A phenylalanine on a strand marks one side of this binding site, and a largely hydrophobic helix face forms the other. The target is a DUF1659 domain-containing protein from Enterococcus, possibly just one domain of it, and the binder is a 126-residue nanobody.

Target sequence: MKTHVSTNLAVTFLEPGKERLTKQKFNNSIENPVEADVLTFGRAFSQLLPEDVAYNSVIETKEVEYTE

Starting nanobody: QVQLQESGGGLVQPGSSLRLSCAASGFTFSKYDMHWVRQAPGKGPEWVSIISVKLRFANYATSVKGRFSISRDNPSKTLYLQMNSLRPEDSAVYYCARLADDPRRPVNIFHDPAYRGQGTQVTVSS

Predicted structure:
Amino acid sequence: MKTHVSTNLAVTFLEPGKERLTKQKFNNSIENPVEADVLTFGRAFSQLLPEDVAYNSVIETKEVEYTE
Amino acid sequence: QVQLQESGGGLVQPGSSLRLSCAASGFTFSKYDMHWVRQAPGKGPEWVSIISVKLRFANYATSVKGRFSISRDNPSKTLYLQMNSLRPEDSAVYYCARLADDPRRPVNIFHDPAYRGQGTQVTVSS
């Protein structure tokens, strides 16, 4: 049996002076969010970041459990 | 015209609770993601929490997760922030905010008050 456990999003961005992306995690999204809504969310959220922080992307992570 | 009015701030001791309210008008409240942001004196703005309509989640900055709870009441057009276990570092002016409809036209909510209220002061001090 296949069971959806969670869908989480992470907005990624680069802080000044850093080599690695920083992630802001957002848990418990709906299953299979529409790409346009995810991108709109990421771009909108980037407006709340400091002006010297570079928005990069949104990562979707889906967890599914298989049981007998 | 978008209008947002925060209330419920105050001076409290560490460990106390407060509930902030944000009354909204001038837009279809139920269709918009809503945020809480805060700004301490002499510091840049800090995102605190979101409640999302289309993604159907509530989420929090790491510094407040587990202590703060965002909620909304669409019939009354009111956004809430329940703040528990308050700490001195939570002291700030708290704003509710609605993001711009068109993300291709960026809006800085701290430079354009059309997207936030006047704020409510929270001071946590012994």

All structures and outcomes here are computed predictions, and real binding may differ. Numbering is sequential along each chain and follows no antibody scheme.

At the start, the binder's second recognition loop, CDR2, gathered around target Phe26 and Phe41, assisted by framework Trp47. Its third loop, CDR3, lay along the target helix near Ala44 and Leu48. Each round made two mutations in the running best, initially this nanobody, and only improvements were carried forward. Paired mutations share their outcome, so the reasons offered are inferences.

Round 1 tried p.Leu99Glu/p.Asn108Asp in CDR3. Leu99 had rested against target Ala44 and Leu48, while Asn108 grazed target Glu51. Should the pair be adopted, the prediction ran, the target would be held more weakly. Glu99 only brushed the helix, Asp108 had no stable contact, and binder Lys54 lost its salt bridge to target Asp37. A carboxylate probably suited this hydrophobic patch poorly.

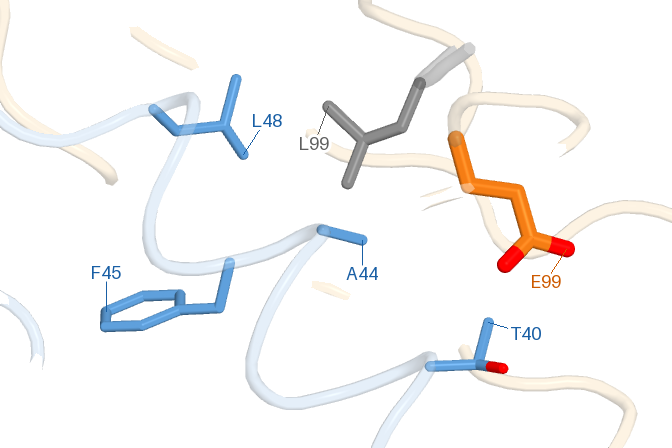
The p.Leu99Glu site, with the old side chain gray, the new one orange, and target Thr40, Ala44, Phe45 and Leu48 blue. Only one of the repeated predictions is pictured each time, with dashes for its possible hydrogen bonds; the text counts only contacts that most of the models share.

Round 2 made p.Leu55His/p.Arg56Trp in CDR2. Leu55 had nestled against target Leu9 and Phe41 and shared a backbone hydrogen bond with target Ile30, which Arg56 also contacted. This binder was predicted to engage the target less tightly than the running best. His55 kept only Phe41, and Trp56 scarcely reached Ile30. Despite contacts gained elsewhere, flat, polar histidine may have been a poor substitute for leucine.

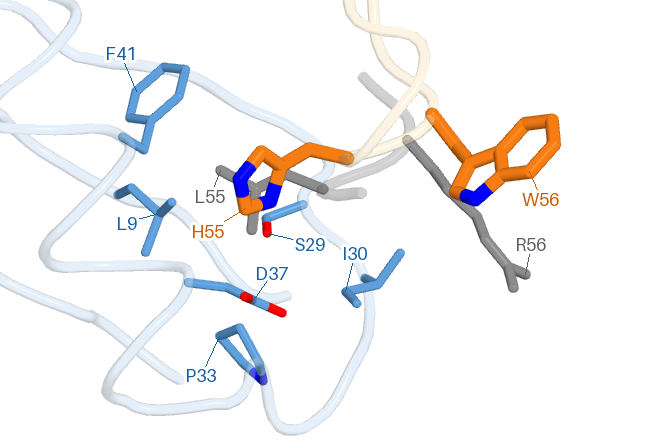
The p.Leu55His/p.Arg56Trp sites beside target Leu9, Ile30 and Phe41.

Round 3 tested p.Leu55His/p.Arg56Gly, replacing the same residues beside target Leu9, Ile30 and Phe41. The computed verdict was greatly reduced binding. No reliable bound arrangement emerged. Since His55 was common to both rounds, glycine's flexibility may have further unsettled the loop.

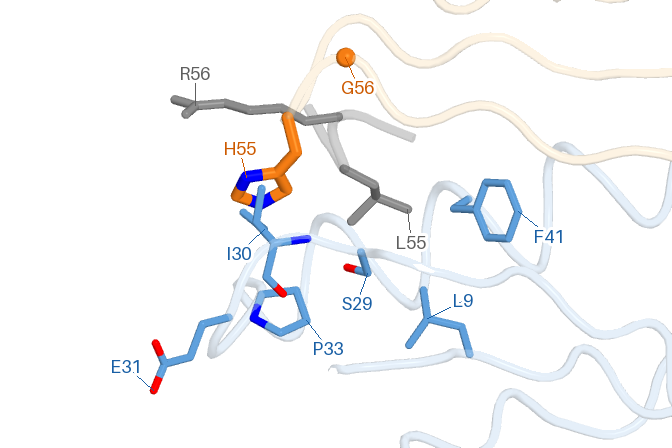
An overlay of p.Leu55His/p.Arg56Gly near target Leu9, Ile30 and Phe41.

Round 4 introduced p.Phe57Thr/p.Ala100Tyr. Phe57 in CDR2 had spanned target Phe26, Asn28, Ser29 and Phe41, while Ala100 in CDR3 skimmed target Gln47. Were these adopted, the target would be held far more weakly, according to the prediction. The binder could not be placed with confidence. Threonine was plausibly too small to replace a ring contacting both strand and helix.

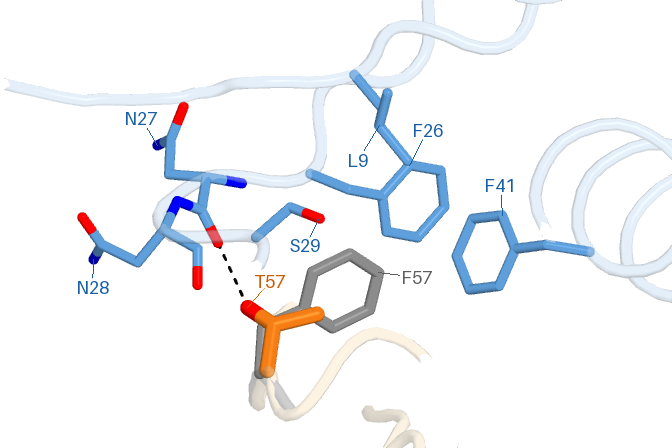
The p.Phe57Thr site with target Phe26, Asn28, Ser29 and Phe41.

Round 5 brought p.Arg56Gln/p.Leu99Thr. Arg56 had leaned on target Ile30, and Leu99 on target Ala44 and Leu48. The binder bearing both was predicted to engage more tightly than the running best, and replaced it. Gln56 and Thr99 kept those contacts, and Thr99 added target Gln47. Binder Asn108 hydrogen-bonded to the target's Leu49 backbone and joined binder His111 against target Glu51, although framework Trp47 left target Leu48. Compact threonine may have let CDR3 settle closer.

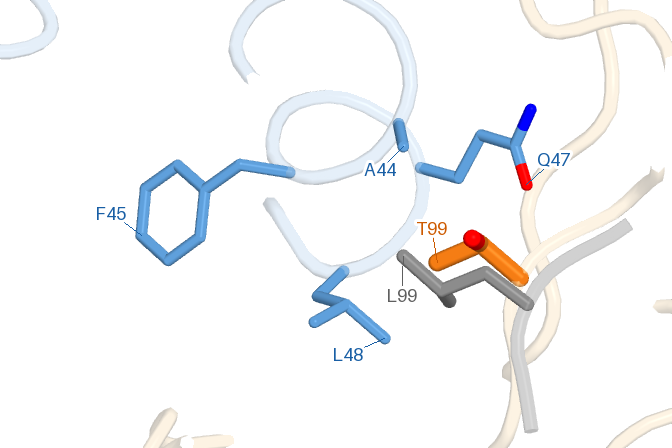
The p.Leu99Thr site facing target Ala44, Phe45, Gln47 and Leu48.

Round 6 tried p.Lys54Arg/p.Leu55Gln. Lys54 now only grazed target Ile30 and Asp37, while Leu55 still met target Leu9, Ile30 and Phe41. The predicted verdict was sharply reduced binding. There was no dependable pose to inspect, but burying glutamine's amide among hydrophobic side chains would likely be costly.

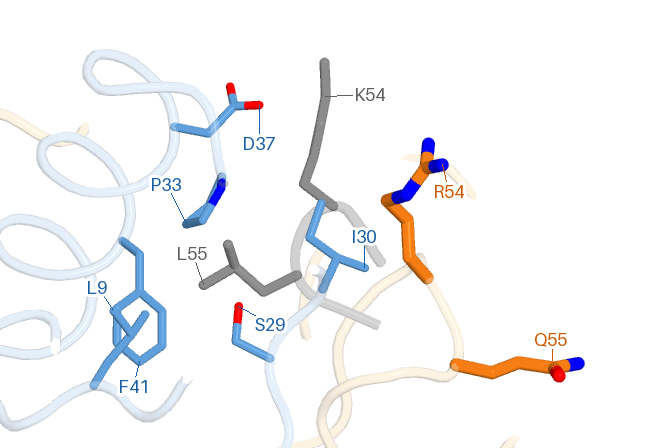
An overlay of p.Lys54Arg/p.Leu55Gln near target Leu9, Ile30, Asp37 and Phe41.

Round 7 made p.Val107Asn/p.Ile109Ser in CDR3. Val107 had brushed target Gln47, and Ile109 had rested on target Leu48. With these adopted, the target was expected to be held about equally tightly, so the running best stayed. Asn107 found no lasting partner, Ser109 skimmed target Gln47 and Glu51, and binder Asn108 lost its contacts with target Leu49 and Glu51. This edge of the interface seemed forgiving.

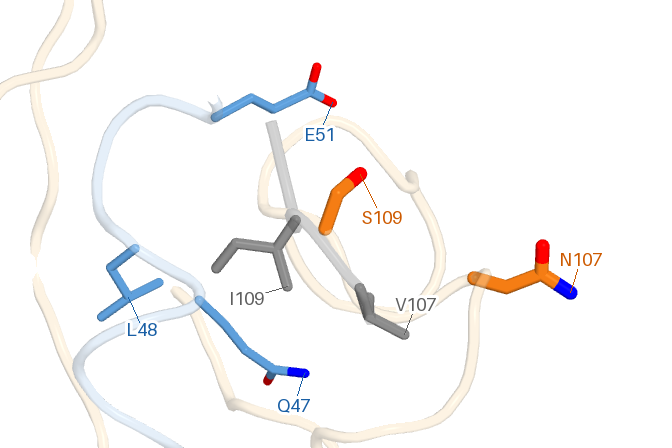
The p.Val107Asn/p.Ile109Ser sites with target Gln47, Leu48 and Glu51.

Round 8 tested p.Gln56Val/p.Asn108Pro. Gln56 had touched target Ile30, and Asn108 the target's Glu51 and Leu49 backbone. This binder was modelled as engaging less tightly than the running best. Val56 kept Ile30 and Pro108 kept Glu51, but the hydrogen bond to Leu49 vanished, and binder Thr99 and His111 lost packing against target Gln47 and Glu51, respectively. Proline's rigid ring may have distorted CDR3.

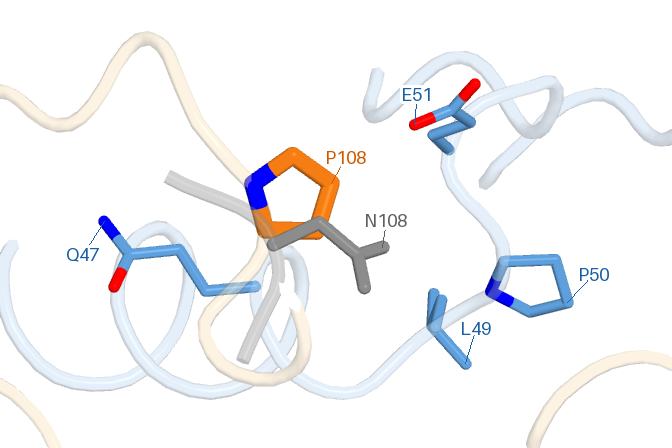
The p.Asn108Pro site beside target Gln47, Leu49, Pro50 and Glu51.

Round 9 introduced p.Thr99Ser/p.Asn108Asp. Thr99 had lain against target Ala44, Gln47 and Leu48, and Asn108 against target Leu49 and Glu51. The computed verdict was much weaker binding. Ser99, a methyl group smaller, made no stable contact, and Asp108 put its negative charge near that of Glu51. Binder Ala100 and His111 also lost contacts. Repulsion and poorer packing could both have contributed.

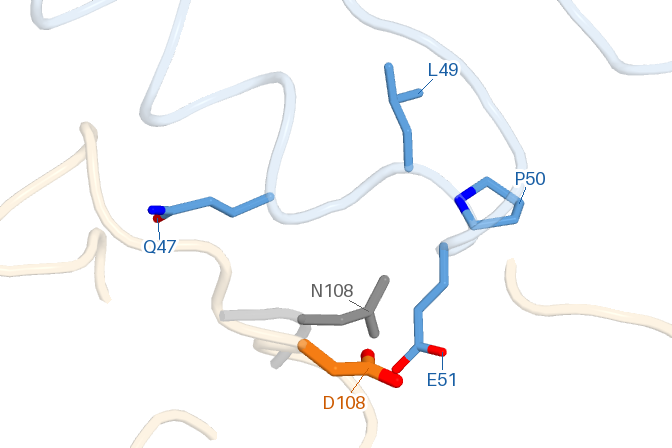
The p.Asn108Asp site beside target Gln47, Leu49, Pro50 and Glu51.

Round 10 brought p.Asn59Glu/p.His111Thr. Asn59 in CDR2 had touched target Phe26 and hydrogen-bonded to the target's Asn27 backbone, while His111 in CDR3 met target Glu51. Should both be adopted, the model indicated, the target would be held more weakly. Glu59 kept its contacts and added a hydrogen bond to Asn27, and Thr111 formed one with Glu51. However, binder Leu55 and Phe57 parted from target Leu9 and Asn28, respectively. That lost packing perhaps outweighed the new bonds, which must compete with water.

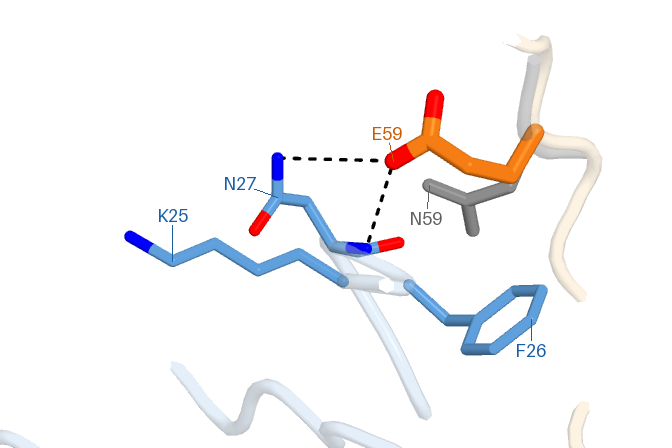
The p.Asn59Glu site with target Lys25, Phe26 and Asn27.

Round 11 tried p.Ala100Tyr/p.Ile109Leu. Ala100's backbone had hydrogen-bonded to target Gln47, and Ile109 had contacted target Leu48. The variant was predicted to engage about as tightly as the running best and was not kept. Both contacts survived, consistent with a backbone bond and a conservative swap. Tyrosine's acceptance here pointed to p.Phe57Thr as the likelier problem in round 4.

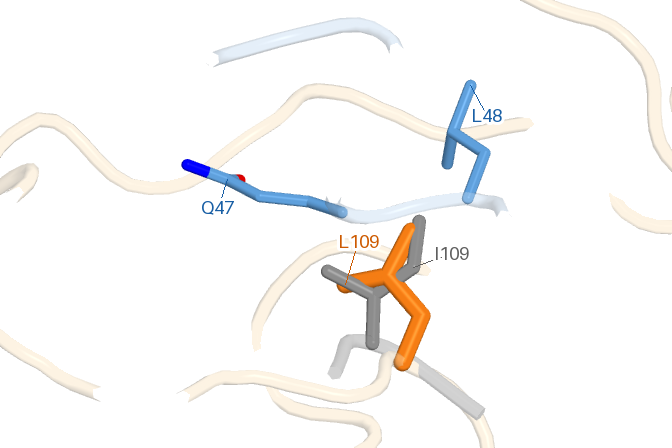
The p.Ile109Leu site next to target Gln47 and Leu48.

Round 12 made p.Leu55Pro/p.Phe110Tyr. Leu55 had met target Leu9, Phe41 and the Ile30 backbone, while Phe110 in CDR3 grazed target Leu48. The modelled verdict was greatly reduced binding. No trustworthy complex resulted. Proline restricts the backbone and lacks an amide hydrogen, so it may have disrupted the pairing with Ile30.

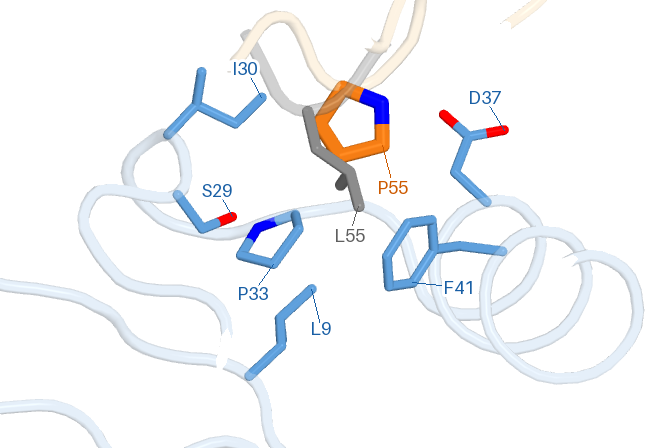
The p.Leu55Pro site among target Leu9, Ile30 and Phe41.

Round 13 tested p.Pro103Gln/p.Arg104Gly in CDR3. Pro103 had rested on target Thr40 and Arg43, while Arg104 had no regular partner. With these adopted, the target was expected to be held more tightly, and the variant became the running best. Gln103 made no stable contact and Gly104 only brushed Thr40. Instead, binder Pro106 settled on target Arg43 and Ala44, and binder Asn108 hydrogen-bonded to target Gln47, while binder Thr99 and Ala100 gave up some helix contacts. Added flexibility probably let the loop reseat itself.

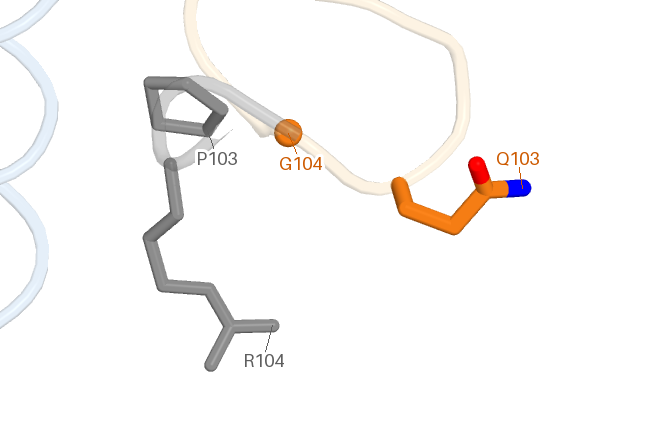
An overlay of p.Pro103Gln/p.Arg104Gly, with no target residue near enough to draw.

Round 14 introduced p.Asn59Tyr/p.Val107His. Asn59 had contacted target Phe26 and Asn27, and Val107 had skimmed target Gln47. This binder was predicted to engage far less tightly than the running best. Its placement was uncertain, though tyrosine may have been unable to reproduce asparagine's fit against the target backbone.

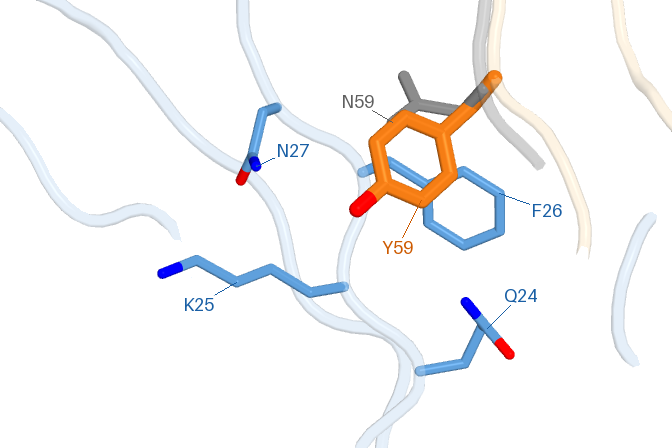
The p.Asn59Tyr site along target Gln24, Lys25, Phe26 and Asn27.

Round 15 brought p.Leu55Ile/p.Asn59Ser. Leu55 had touched target Leu9, Ile30 and Phe41, and Asn59 target Phe26 and Asn27. The computed verdict was much reduced binding. Ile55 retained leucine's contacts, while Ser59 kept Phe26 but moved its hydrogen bond to the target's Lys25 backbone. CDR3 gained some helix contacts and lost others. These modest shifts did not explain so large a drop.

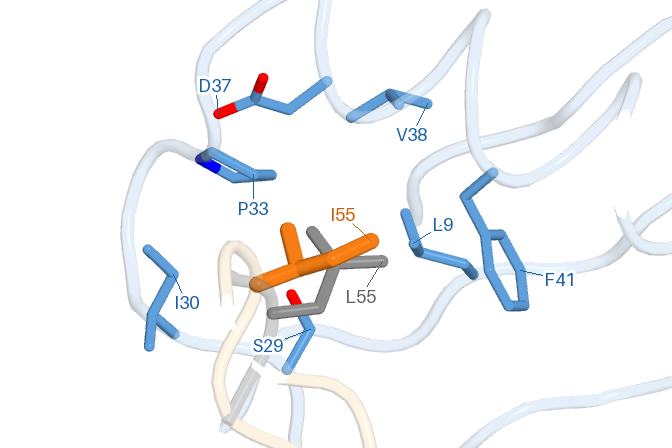
The p.Leu55Ile site among target Leu9, Ile30 and Phe41.

Round 16 tried p.Phe57Lys/p.Pro106Lys. Phe57 had covered target Phe26, Asn28, Ser29 and Phe41, and Pro106 target Arg43 and Ala44. Were the pair adopted, the predicted hold on the target would be far weaker. No reliable pose was found. One lysine would presumably face aromatic rings, and the other the like charge of Arg43.

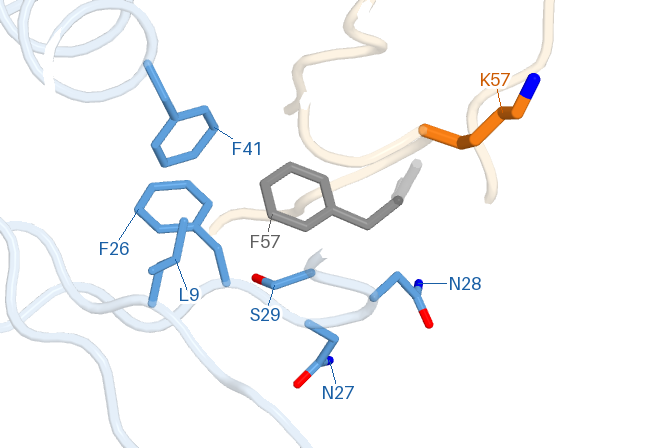
The p.Phe57Lys site with target Phe26, Asn28, Ser29 and Phe41.

Round 17 made p.Phe57His/p.Asn59Ile. Both old residues had touched target Phe26, with Phe57 also reaching target Phe41 and Asn59 bonding to target Asn27. This binder was expected to engage far less tightly than the running best. Its position could not be resolved with confidence. Histidine's ring may have been too small and polar, and isoleucine's side chain cannot hydrogen-bond.

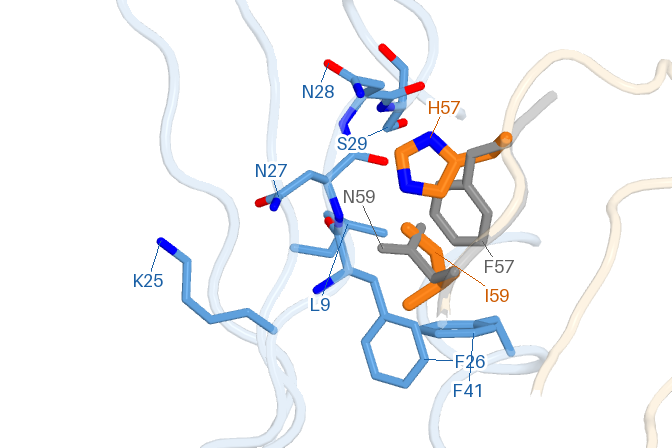
The p.Phe57His/p.Asn59Ile sites overlaid near target Phe26, Asn27 and Phe41.

Round 18 tested p.Leu55Ile/p.Val107Ile. Leu55 had met target Leu9, Ile30 and Phe41, and Val107 had grazed target Gln47. The predicted verdict was reduced binding. Ile107 still only grazed Gln47. Ile55 kept the backbone bond but packed against target Ser29, Asp37 and Val38 instead, and binder Asn108 lost its bond to Gln47, as in round 15. Isoleucine branches nearer the backbone and may have fitted less comfortably than leucine.

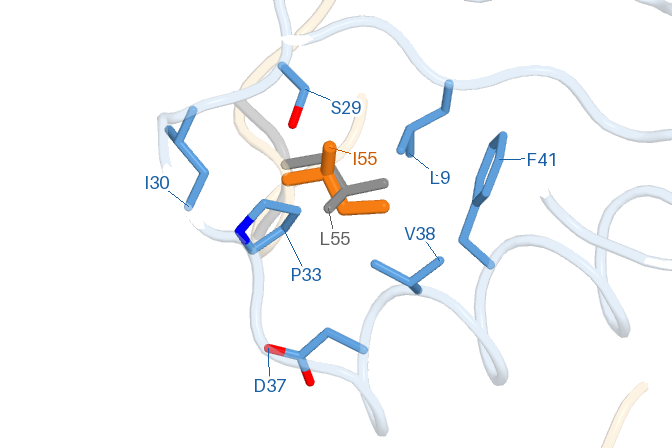
The p.Leu55Ile site with target Ser29, Ile30, Asp37 and Val38.

The best design overall came from round 13 and carried p.Arg56Gln/p.Leu99Thr/p.Pro103Gln/p.Arg104Gly. It was predicted to bind far better than the starting nanobody, with a confidently modelled interface.

Final nanobody: QVQLQESGGGLVQPGSSLRLSCAASGFTFSKYDMHWVRQAPGKGPEWVSIISVKLQFANYATSVKGRFSISRDNPSKTLYLQMNSLRPEDSAVYYCARTADDQGRPVNIFHDPAYRGQGTQVTVSS

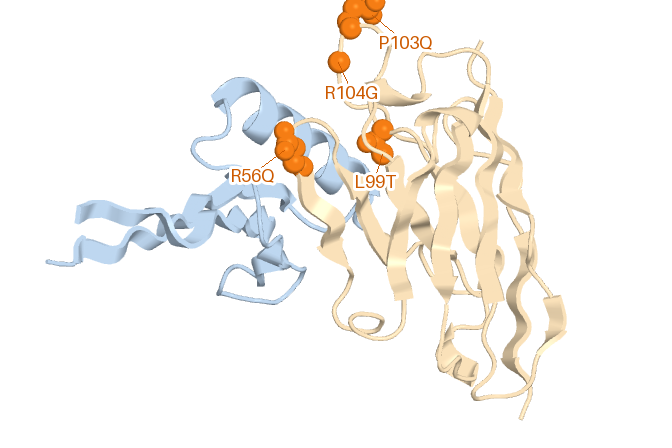
The whole final complex, with the target pale blue, the binder pale orange and side chains that differ from the start as orange spheres.

The predictions favored a closely fitted CDR2: leucine at 55 against target Leu9 and Phe41, its backbone paired with target Ile30; phenylalanine at 57 across target Phe26 and Phe41; and asparagine at 59 bonded to the target's Asn27 backbone. Every pair that altered one of these fared worse, even with isoleucine for leucine. Binder His35, Val37, Trp47 and Ile50 supplied further packing but were never varied.

Along the target helix, the predictions favored an adaptable CDR3, with threonine at 99 on target Leu48, glutamine and glycine together at 103 and 104, proline at 106 against target Arg43 and Ala44, and neutral asparagine at 108. Binder positions 100, 107 and 109 tolerated some change. Allowing for the paired mutations, the predictions argued against acidic residues at 99 or 108, serine at 99, proline at 55 or 108, and polar or charged side chains at 55 and 57.